# Designing a minibinder against an Apea-like HEPN domain

The target is an Apea-like HEPN domain-containing protein from Mycobacteriales.

Target sequence: MVKEVVDDLTSGKSVVIVFPDVLVESSVADSMLHDVALEGARSEYCHSSAEPFHSRVLTTFGADPAKEREFDEWDTIIEWEPWHGSWLVVPSWDHPDVAEIVRRWPAQLTACGLPVEHRPKMIIGVRLADLPRRIIAHLDRSAISVRWWWGVLDRLDTESLLVGLSECRLRPLDHAVITELSGWDLRFTRYLLDNWDRTTPGLAHTVHRYRETITNLPSSDPSSSGDAPRRRLTAPPADLEESWRDGLVDWWGQSLRWAPAVLDTTAISQRLWLAHSRVLMPHVDEERAHFERKIRIKATERALSGLFRRDDDIIEIGSLAWLVEYRGIDIGVHERGRLQAFRDLRNVLAHRNPVPDELLRRIADYLDL

Starting binder sequence: SDDDDEYYDELLEAALELIRRIAKLKKDGDDSEELERDIKILRALARPIARRSGKSTFFIIITFYL

Predicted structure:
Amino acid sequence: MVKEVVDDLTSGKSVVIVFPDVLVESSVADSMLHDVALEGARSEYCHSSAEPFHSRVLTTFGADPAKEREFDEWDTIIEWEPWHGSWLVVPSWDHPDVAEIVRRWPAQLTACGLPVEHRPKMIIGVRLADLPRRIIAHLDRSAISVRWWWGVLDRLDTESLLVGLSECRLRPLDHAVITELSGWDLRFTRYLLDNWDRTTPGLAHTVHRYRETITNLPSSDPSSSGDAPRRRLTAPPADLEESWRDGLVDWWGQSLRWAPAVLDTTAISQRLWLAHSRVLMPHVDEERAHFERKIRIKATERALSGLFRRDDDIIEIGSLAWLVEYRGIDIGVHERGRLQAFRDLRNVLAHRNPVPDELLRRIADYLDL
Amino acid sequence: SDDDDEYYDELLEAALELIRRIAKLKKDGDDSEELERDIKILRALARPIARRSGKSTFFIIITFYL
Repeated sequence: MVKEVVDDLTSGKSVVIVFPDVLVESSVADSMLHDVALEGARSEYCHSSAEPFHSRVLTTFGADPAKEREFDEWDTIIEWEPWHGSWLVVPSWDHPDVAEIVRRWPAQLTACGLPVEHRPKMIIGVRLADLPRRIIAHLDRSAISVRWWWGVLDRLDTESLLVGLSECRLRPLDHAVITELSGWDLRFTRYLLDNWDRTTPGLAHTVHRYRETITNLPSSDPSSSGDAPRRRLTAPPADLEESWRDGLVDWWGQSLRWAPAVLDTTAISQRLWLAHSRVLMPHVDEERAHFERKIRIKATERALSGLFRRDDDIIEIGSLAWLVEYRGIDIGVHERGRLQAFRDLRNVLAHRNPVPDELLRRIADYLDL
Repeated sequence: SDDDDEYYDELLEAALELIRRIAKLKKDGDDSEELERDIKILRALARPIARRSGKSTFFIIITFYL
């Protein structure tokens, strides 16, 4: 987001950034606007008063409007050289005239004739209550870009926060579970780190307790169709606008994700399965390859008959376990137990189930974790 | 490409160390000067990391949550 906004500004456009209401209330929106402003050669926050916009610009950049009357008008303020090349931050929650500014500014910017680097540009942060979607839809996109707080956070943000919050190194599985359950909900990341007992049964209980800490949560579960289809969107879907404004839905990674506070037991289990799969499936494949090599050495041609169409065919872990159990291939008691545990692990994950704690302990013992 | 991966890993490790330090400064009570300096350094590291990872907003937003 910040890079894309800065690119728009350096190309000569002003930018409207649309925030969900909860991020304005929590001051995350203000933090984002500040980060963008730091990229400008000279950036200022628009003076907040009852005076007209053009008067507030003069005041912002240290002039007295009474002494700059030639420029204290909508049609002339852009010609006032002292703010050329500057970026002006205009939060809608501090400036009740933002809708007028957004309607009038594109024509001034288009008509000004200034080189790109000399244009004054605005960073306009808005709530939909202050700038309705119908006004946004009619903006001249050649002069003003519109950027939505949608898919701004990704997996690396969540994981990096978790590293910063963790006083001790987390087990890889716990790190993956907290990351996957949180998604874009970074407040939940801290809560889960501090309150989860690191057991599968305890996870749903911890999510339920987190829900109780949230004021104004909707009384009914949002009608989610589960995770949304893989579609690349630049803005929240119109039918999810209210949920997005309330901080209940956002894009994260490759999918639309609901806030942890509104997940049902099935959705919690699906995220837990994703975390388990992400960490453990590579180990299943490594063990499969190890046991395939071992069994190929010990197996007779007759025992392998019917499992391959070619010598280079891969033997699936279920077939390897079957050979040991029913075709008399002896790999020893320890290796047989290991093979069976990883077959069971693959079967659980293939059915899209979270791994039971008992099986997790057996796997940890075999991986010497 | 291996040299680029090693450089990216070094930048990421440095950024994560800064994130841990910022988290500790916030927990122990702000020293505004040290905190501000460390956030400024993290912002400088975030750009090359974001460029290589394809991220548009990396690390800086998370400092709000630390």

All structures and binding effects here are computed rather than measured, and may be mistaken.

## Round 1

The binder receives glutamine in place of Arg20 in helix 1 and asparagine in place of Ile61 in helix 3. Arg20 rests against the target's Val163, and Ile61 against its Met32.

The variant underperforms the starting design in silico by a wide margin. Gln20 still meets Val163 and adds a hydrogen bond to its backbone, but Asn61 leaves Met32 and only grazes the target's Val152 and Leu153. A polar amide may suit this greasy patch poorly, although either mutation could be responsible. The starting design remains the parent sequence, the best so far.

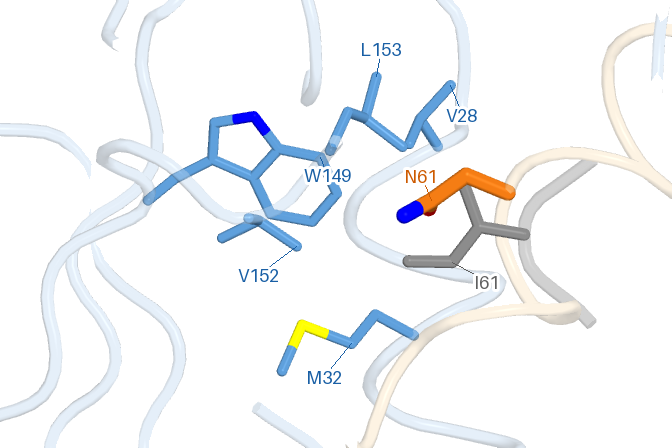
Asparagine (orange) in place of Ile61 (gray), with target residues in blue, including Met32, Val152 and Leu153. Here and below, any dashes link polar atoms that lie close in one sampled model; the description keeps to bonds found in a majority of the models.

## Round 2

The sole mutation is alanine in place of the binder's Arg20, which lies against the target's Val163.

The result is a large predicted loss, so the parent sequence stays. The binder cannot be placed reliably, leaving its new contacts unknown. Arginine's long hydrocarbon stem probably covers the valine in a way that a methyl group cannot.

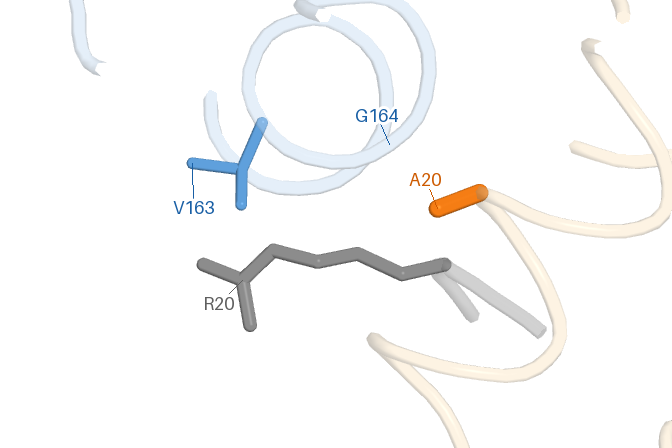
Alanine in place of Arg20, with the target's Val163 and Gly164.

## Round 3

Alanine goes in place of Leu16 in helix 1, and isoleucine in place of Leu66 at the binder's C-terminus. Leu16 touches the target's Ser160 and Val163. Leu66 nestles against its Leu161, Gly164 and Leu165, with a backbone hydrogen bond to its Arg190.

The pair is predicted to destabilize the complex severely and is dropped. No dependable binding arrangement emerges. Alanine removes nonpolar surface, while isoleucine branches closer to the backbone, and either could spoil a close fit.

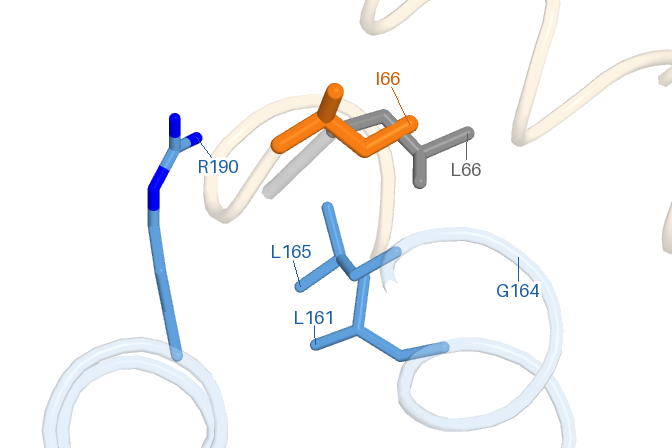
Isoleucine in place of Leu66, with the target's Leu161, Gly164, Leu165 and Arg190.

## Round 4

This round puts phenylalanine in place of both Arg47 and Ile61 of the binder. Arg47, in helix 2, forms a salt bridge with the target's Glu39, while Ile61 touches its Met32.

In silico the variant greatly underperforms the parent sequence, which is retained. Its position on the target is uncertain. Phenylalanine cannot supply the charge at position 47, and its ring may crowd position 61, but these effects cannot be separated.

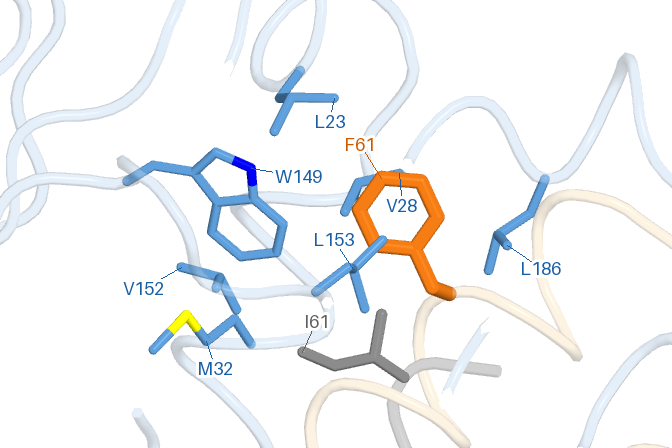
Phenylalanine in place of Ile61, with target residues including Val28, Met32 and Trp149.

## Round 5

The binder takes valine in place of Leu16 and histidine in place of Arg47. The leucine leans on the target's Ser160 and Val163, and the arginine pairs with its Glu39.

A large predicted loss follows, and neither mutation is kept. With no trustworthy model of the complex, the reasons are guesses: valine has less reach than leucine, and histidine is shorter than arginine and mostly uncharged at neutral pH.

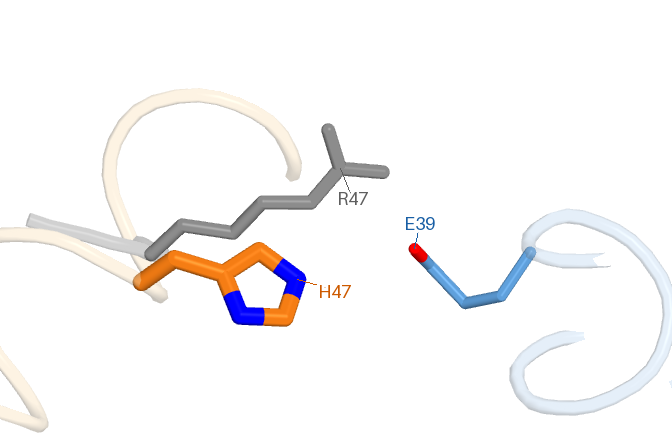
Histidine in place of Arg47, overlaid on the parent sequence's pose, with the target's Glu39.

## Round 6

Glutamate is tried in place of the binder's Ala14, a helix 1 residue with no lasting target contact.

The variant performs about level with the parent sequence in silico and is not adopted. Glu14 does not engage the target either, which probably explains the tolerance. Elsewhere, the binder's Phe64 picks up the target's Ser31, while the binder's Lys55 and Ser56 lose their packing against the target's Leu156 and Met1, respectively.

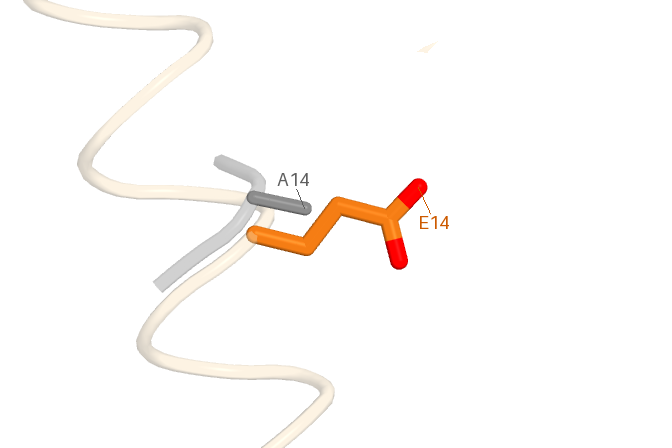
Glutamate in place of Ala14, with no target residue near enough to draw.

## Round 7

The binder's mutations are histidine in place of Ala23 in helix 1 and methionine in place of Ile61. Ala23 sits against the target's Gly164, and Ile61 against its Met32.

Together they are predicted to destabilize the complex greatly, and both are discarded. The binding geometry is unresolved. Glycine lets a neighboring helix approach closely, so a histidine ring may not fit there, though the flexible methionine could also contribute.

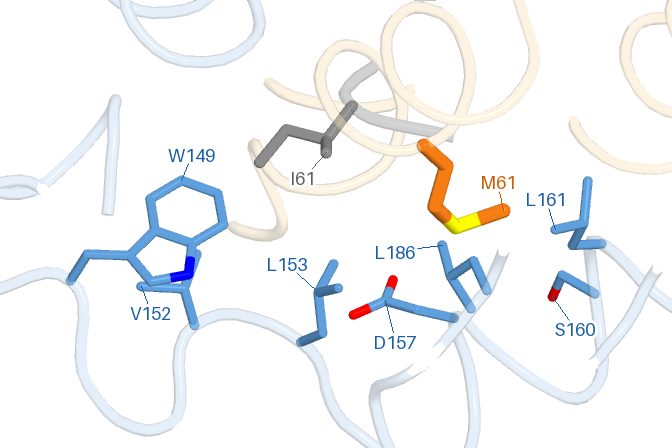
Methionine in place of Ile61, with target residues including Trp149, Val152 and Leu153.

## Round 8

Histidine in place of the binder's Arg47 is now tested alone, at the salt bridge to the target's Glu39.

It underperforms heavily in silico, leaving the parent sequence unchanged. No reliable contacts can be read, but losing the charge pair is a plausible cause. This mutation would suffice to explain round 5, so the effect of valine at position 16 remains unknown.

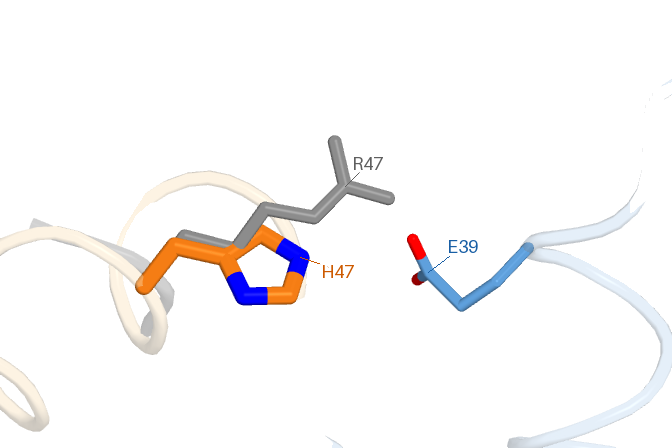
Histidine in place of Arg47, superimposed on the parent sequence's pose beside the target's Glu39.

## Round 9

The binder receives lysine in place of Arg47, the partner of the target's Glu39, and glutamate in place of Ser56, in the loop before helix 3. Ser56 touches the target's Met1 and hydrogen-bonds to the backbone of that residue and of Lys3.

The pair brings a predicted gain, and the variant becomes the parent sequence. Lys47 preserves the salt bridge, consistent with a need for a long, positive side chain. Glu56 makes a backbone-to-backbone hydrogen bond with Met1 but lies near the target's Glu4, a like charge. These contacts do not clearly explain the gain, and neither mutation can be credited alone.

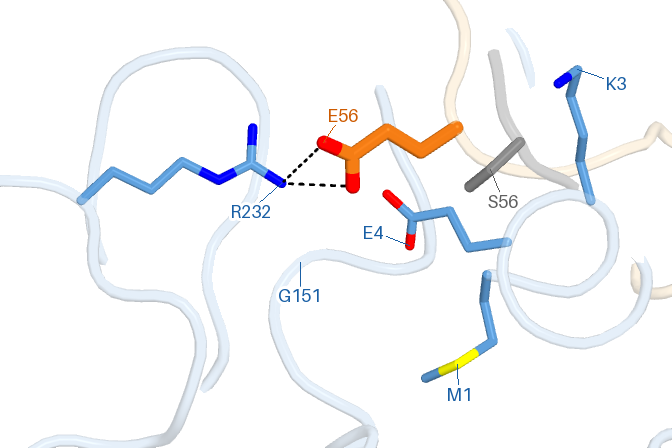
Glutamate in place of Ser56, with target residues including Met1, Lys3 and Glu4.

## Round 10

In the same binder loop, glutamine goes in place of Phe58, whose ring lies against the target's Val2 and Lys3.

This variant outperforms the parent sequence in silico and succeeds it. Gln58 instead contacts the target's Val152, Leu153 and Asp157, and its backbone hydrogen-bonds to Asp157. The binder's Glu56 settles against the target's Met1 and escapes Glu4. The binder's Leu12 also reaches the target's Leu156, although the binder's Lys55 loses its salt bridge to Asp157. Removing the ring may let the loop seat itself more comfortably.

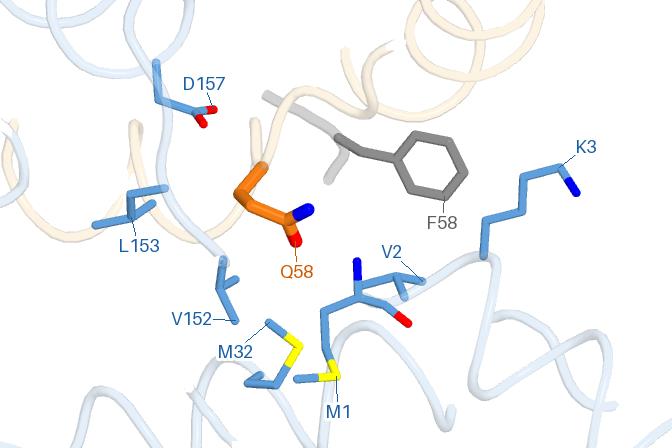
Glutamine in place of Phe58, with target residues including Val2, Lys3, Val152, Leu153 and Asp157.

## Round 11

The binder's helix 1 takes leucine in place of Ile19 and valine in place of Ala23. Both old residues just brush the target's Gly164, and Ile19 also skims its Ser160.

The predicted loss is large, and the parent sequence stands. No convincing docking is found. As in round 7, extra bulk at position 23 might push the helices apart, but again a second mutation clouds the interpretation.

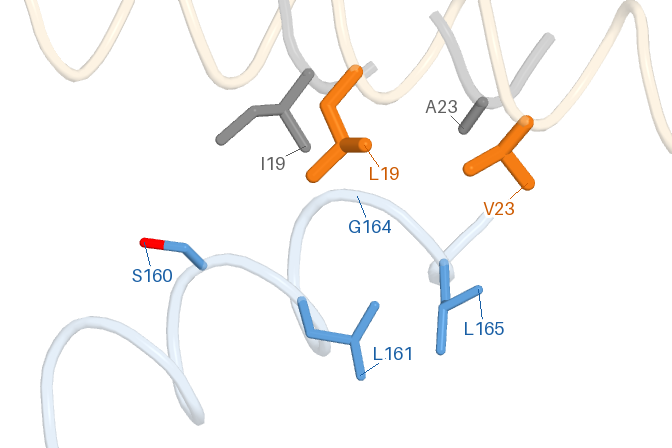
Leucine in place of Ile19 and valine in place of Ala23, with the target's Ser160, Leu161, Gly164 and Leu165.

## Round 12

Serine returns in place of the binder's Glu56, which now lies along the target's Met1, Val2 and Lys3 and hydrogen-bonds to their backbone.

The reversal is predicted to destabilize the complex sharply, so Glu56 stays. The variant has no well-defined placement. Serine served in the starting design, which suggests that context matters: the rearranged loop may depend on glutamate's reach and charge to hold the target's N-terminus.

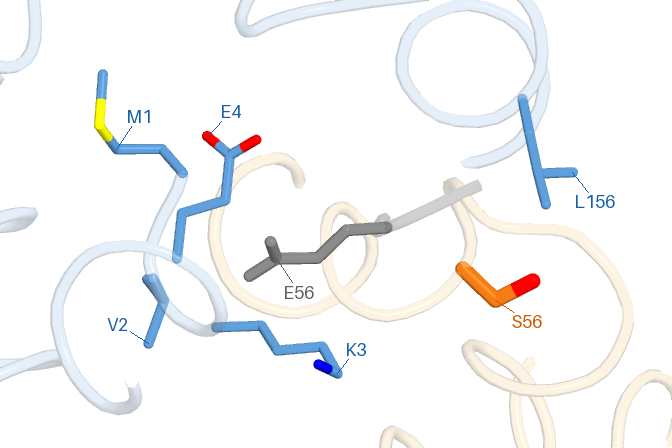
Serine in place of Glu56, overlaid on the parent sequence's pose, with target residues including Met1, Val2 and Lys3.

## Round 13

Threonine is put in place of Phe64 in the binder's helix 3, where the ring meets the target's Ser27 and Val28.

Neither a clear gain nor a clear loss is predicted, and the parent sequence keeps Phe64. Thr64 makes only glancing contact with the target's Val28 and Ser31, so the ring's packing appears dispensable.

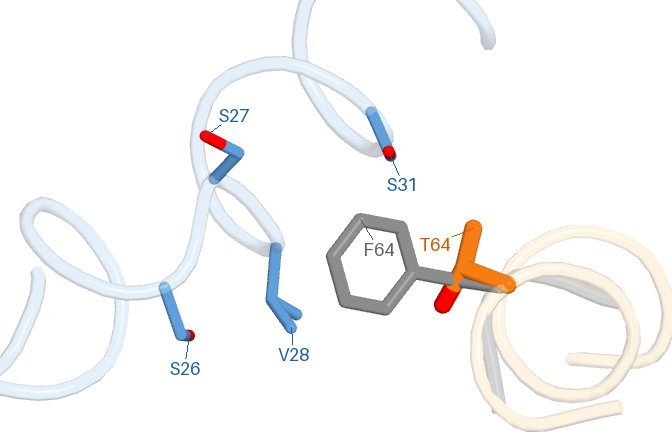
Threonine in place of Phe64, with the target's Ser26, Ser27, Val28 and Ser31.

## Round 14

The binder gets threonine in place of Ile19 and phenylalanine in place of Tyr65. Ile19 lightly touches the target's Ser160 and Gly164. Tyr65, in helix 3, fits among the target's Val28, Leu161, Leu186 and Arg187, with a backbone hydrogen bond to Arg190.

The variant underperforms drastically in silico and is set aside. Its contacts are too uncertain to interpret. Threonine may weaken the binder's own hydrophobic packing, or the tyrosine hydroxyl may matter where nonpolar and charged surfaces meet.

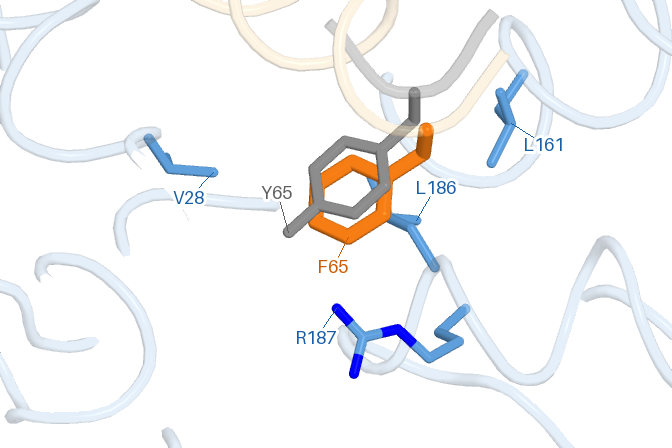
Phenylalanine in place of Tyr65, with the target's Val28, Leu161, Leu186 and Arg187.

## Round 15

Tyrosine in place of the binder's Phe64 adds a hydroxyl to the ring that touches the target's Ser27 and Val28.

This gives a predicted loss and is not carried forward. Tyr64 shifts onto the target's Ser31, Met32 and Asp35, hydrogen-bonding to Asp35 and the Ser31 backbone. Meanwhile, the binder's Ile61 loses the target's Val28 and Ser31, and the binder's Glu56 loses its packing against the target's Val2 and nears Glu4. Since threonine is tolerated here, the likely cost is this wider disturbance, which the new hydrogen bonds do not repay.

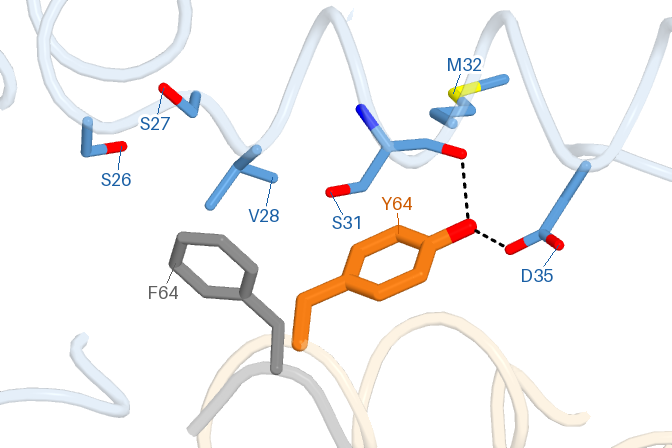
Tyrosine in place of Phe64, with target residues including Ser31, Met32 and Asp35.

## What the predictions favor

The best design comes from round 10 and outperforms the start in silico, with a confidently modelled interface. It carries lysine in place of Arg47, glutamate in place of Ser56 and glutamine in place of Phe58.

Final binder sequence: SDDDDEYYDELLEAALELIRRIAKLKKDGDDSEELERDIKILRALAKPIARRSGKETQFIIITFYL

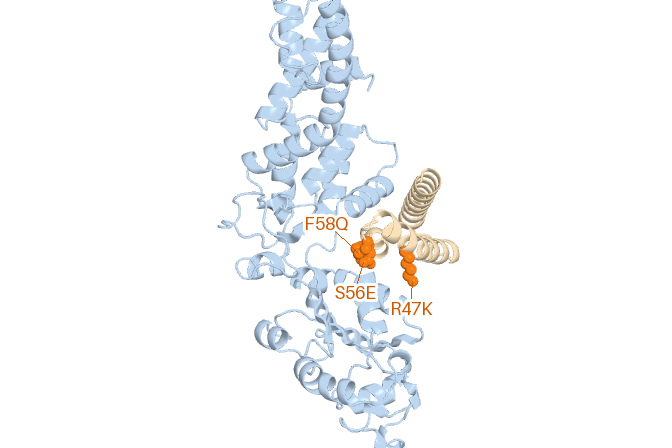
The final complex, with the target pale blue, the binder pale orange and the side chains that differ from the start as orange spheres.

The predictions favor a largely nonpolar interface center. The binder's Leu12, Leu16 and long Arg20 cover the target helix bearing Leu156, Ser160 and Val163. The binder's Ile61, Ile62, Tyr65 and Leu66 fill the surface around the target's Val28, Met32, Trp149, Leu161 and Leu186.

Around this center, they favor long, positive side chains: the binder's Lys27 faces the target's Glu167, Arg43 faces Asp35 and Glu39, and Lys47 also pairs with Glu39. In the binder's loop, they favor Glu56 against the target's N-terminal backbone, together with Gln58 beside its Val152, Leu153 and Asp157.

Single mutations argue against alanine at binder position 20, histidine at 47, tyrosine at 64, and serine at 56 once Lys47 and Gln58 are present. Enlarging Ala23 or altering positions 16, 19, 61, 65 and 66 also looks risky, though that evidence comes only from paired mutations. Glutamate at 14 and threonine at 64 make little predicted difference.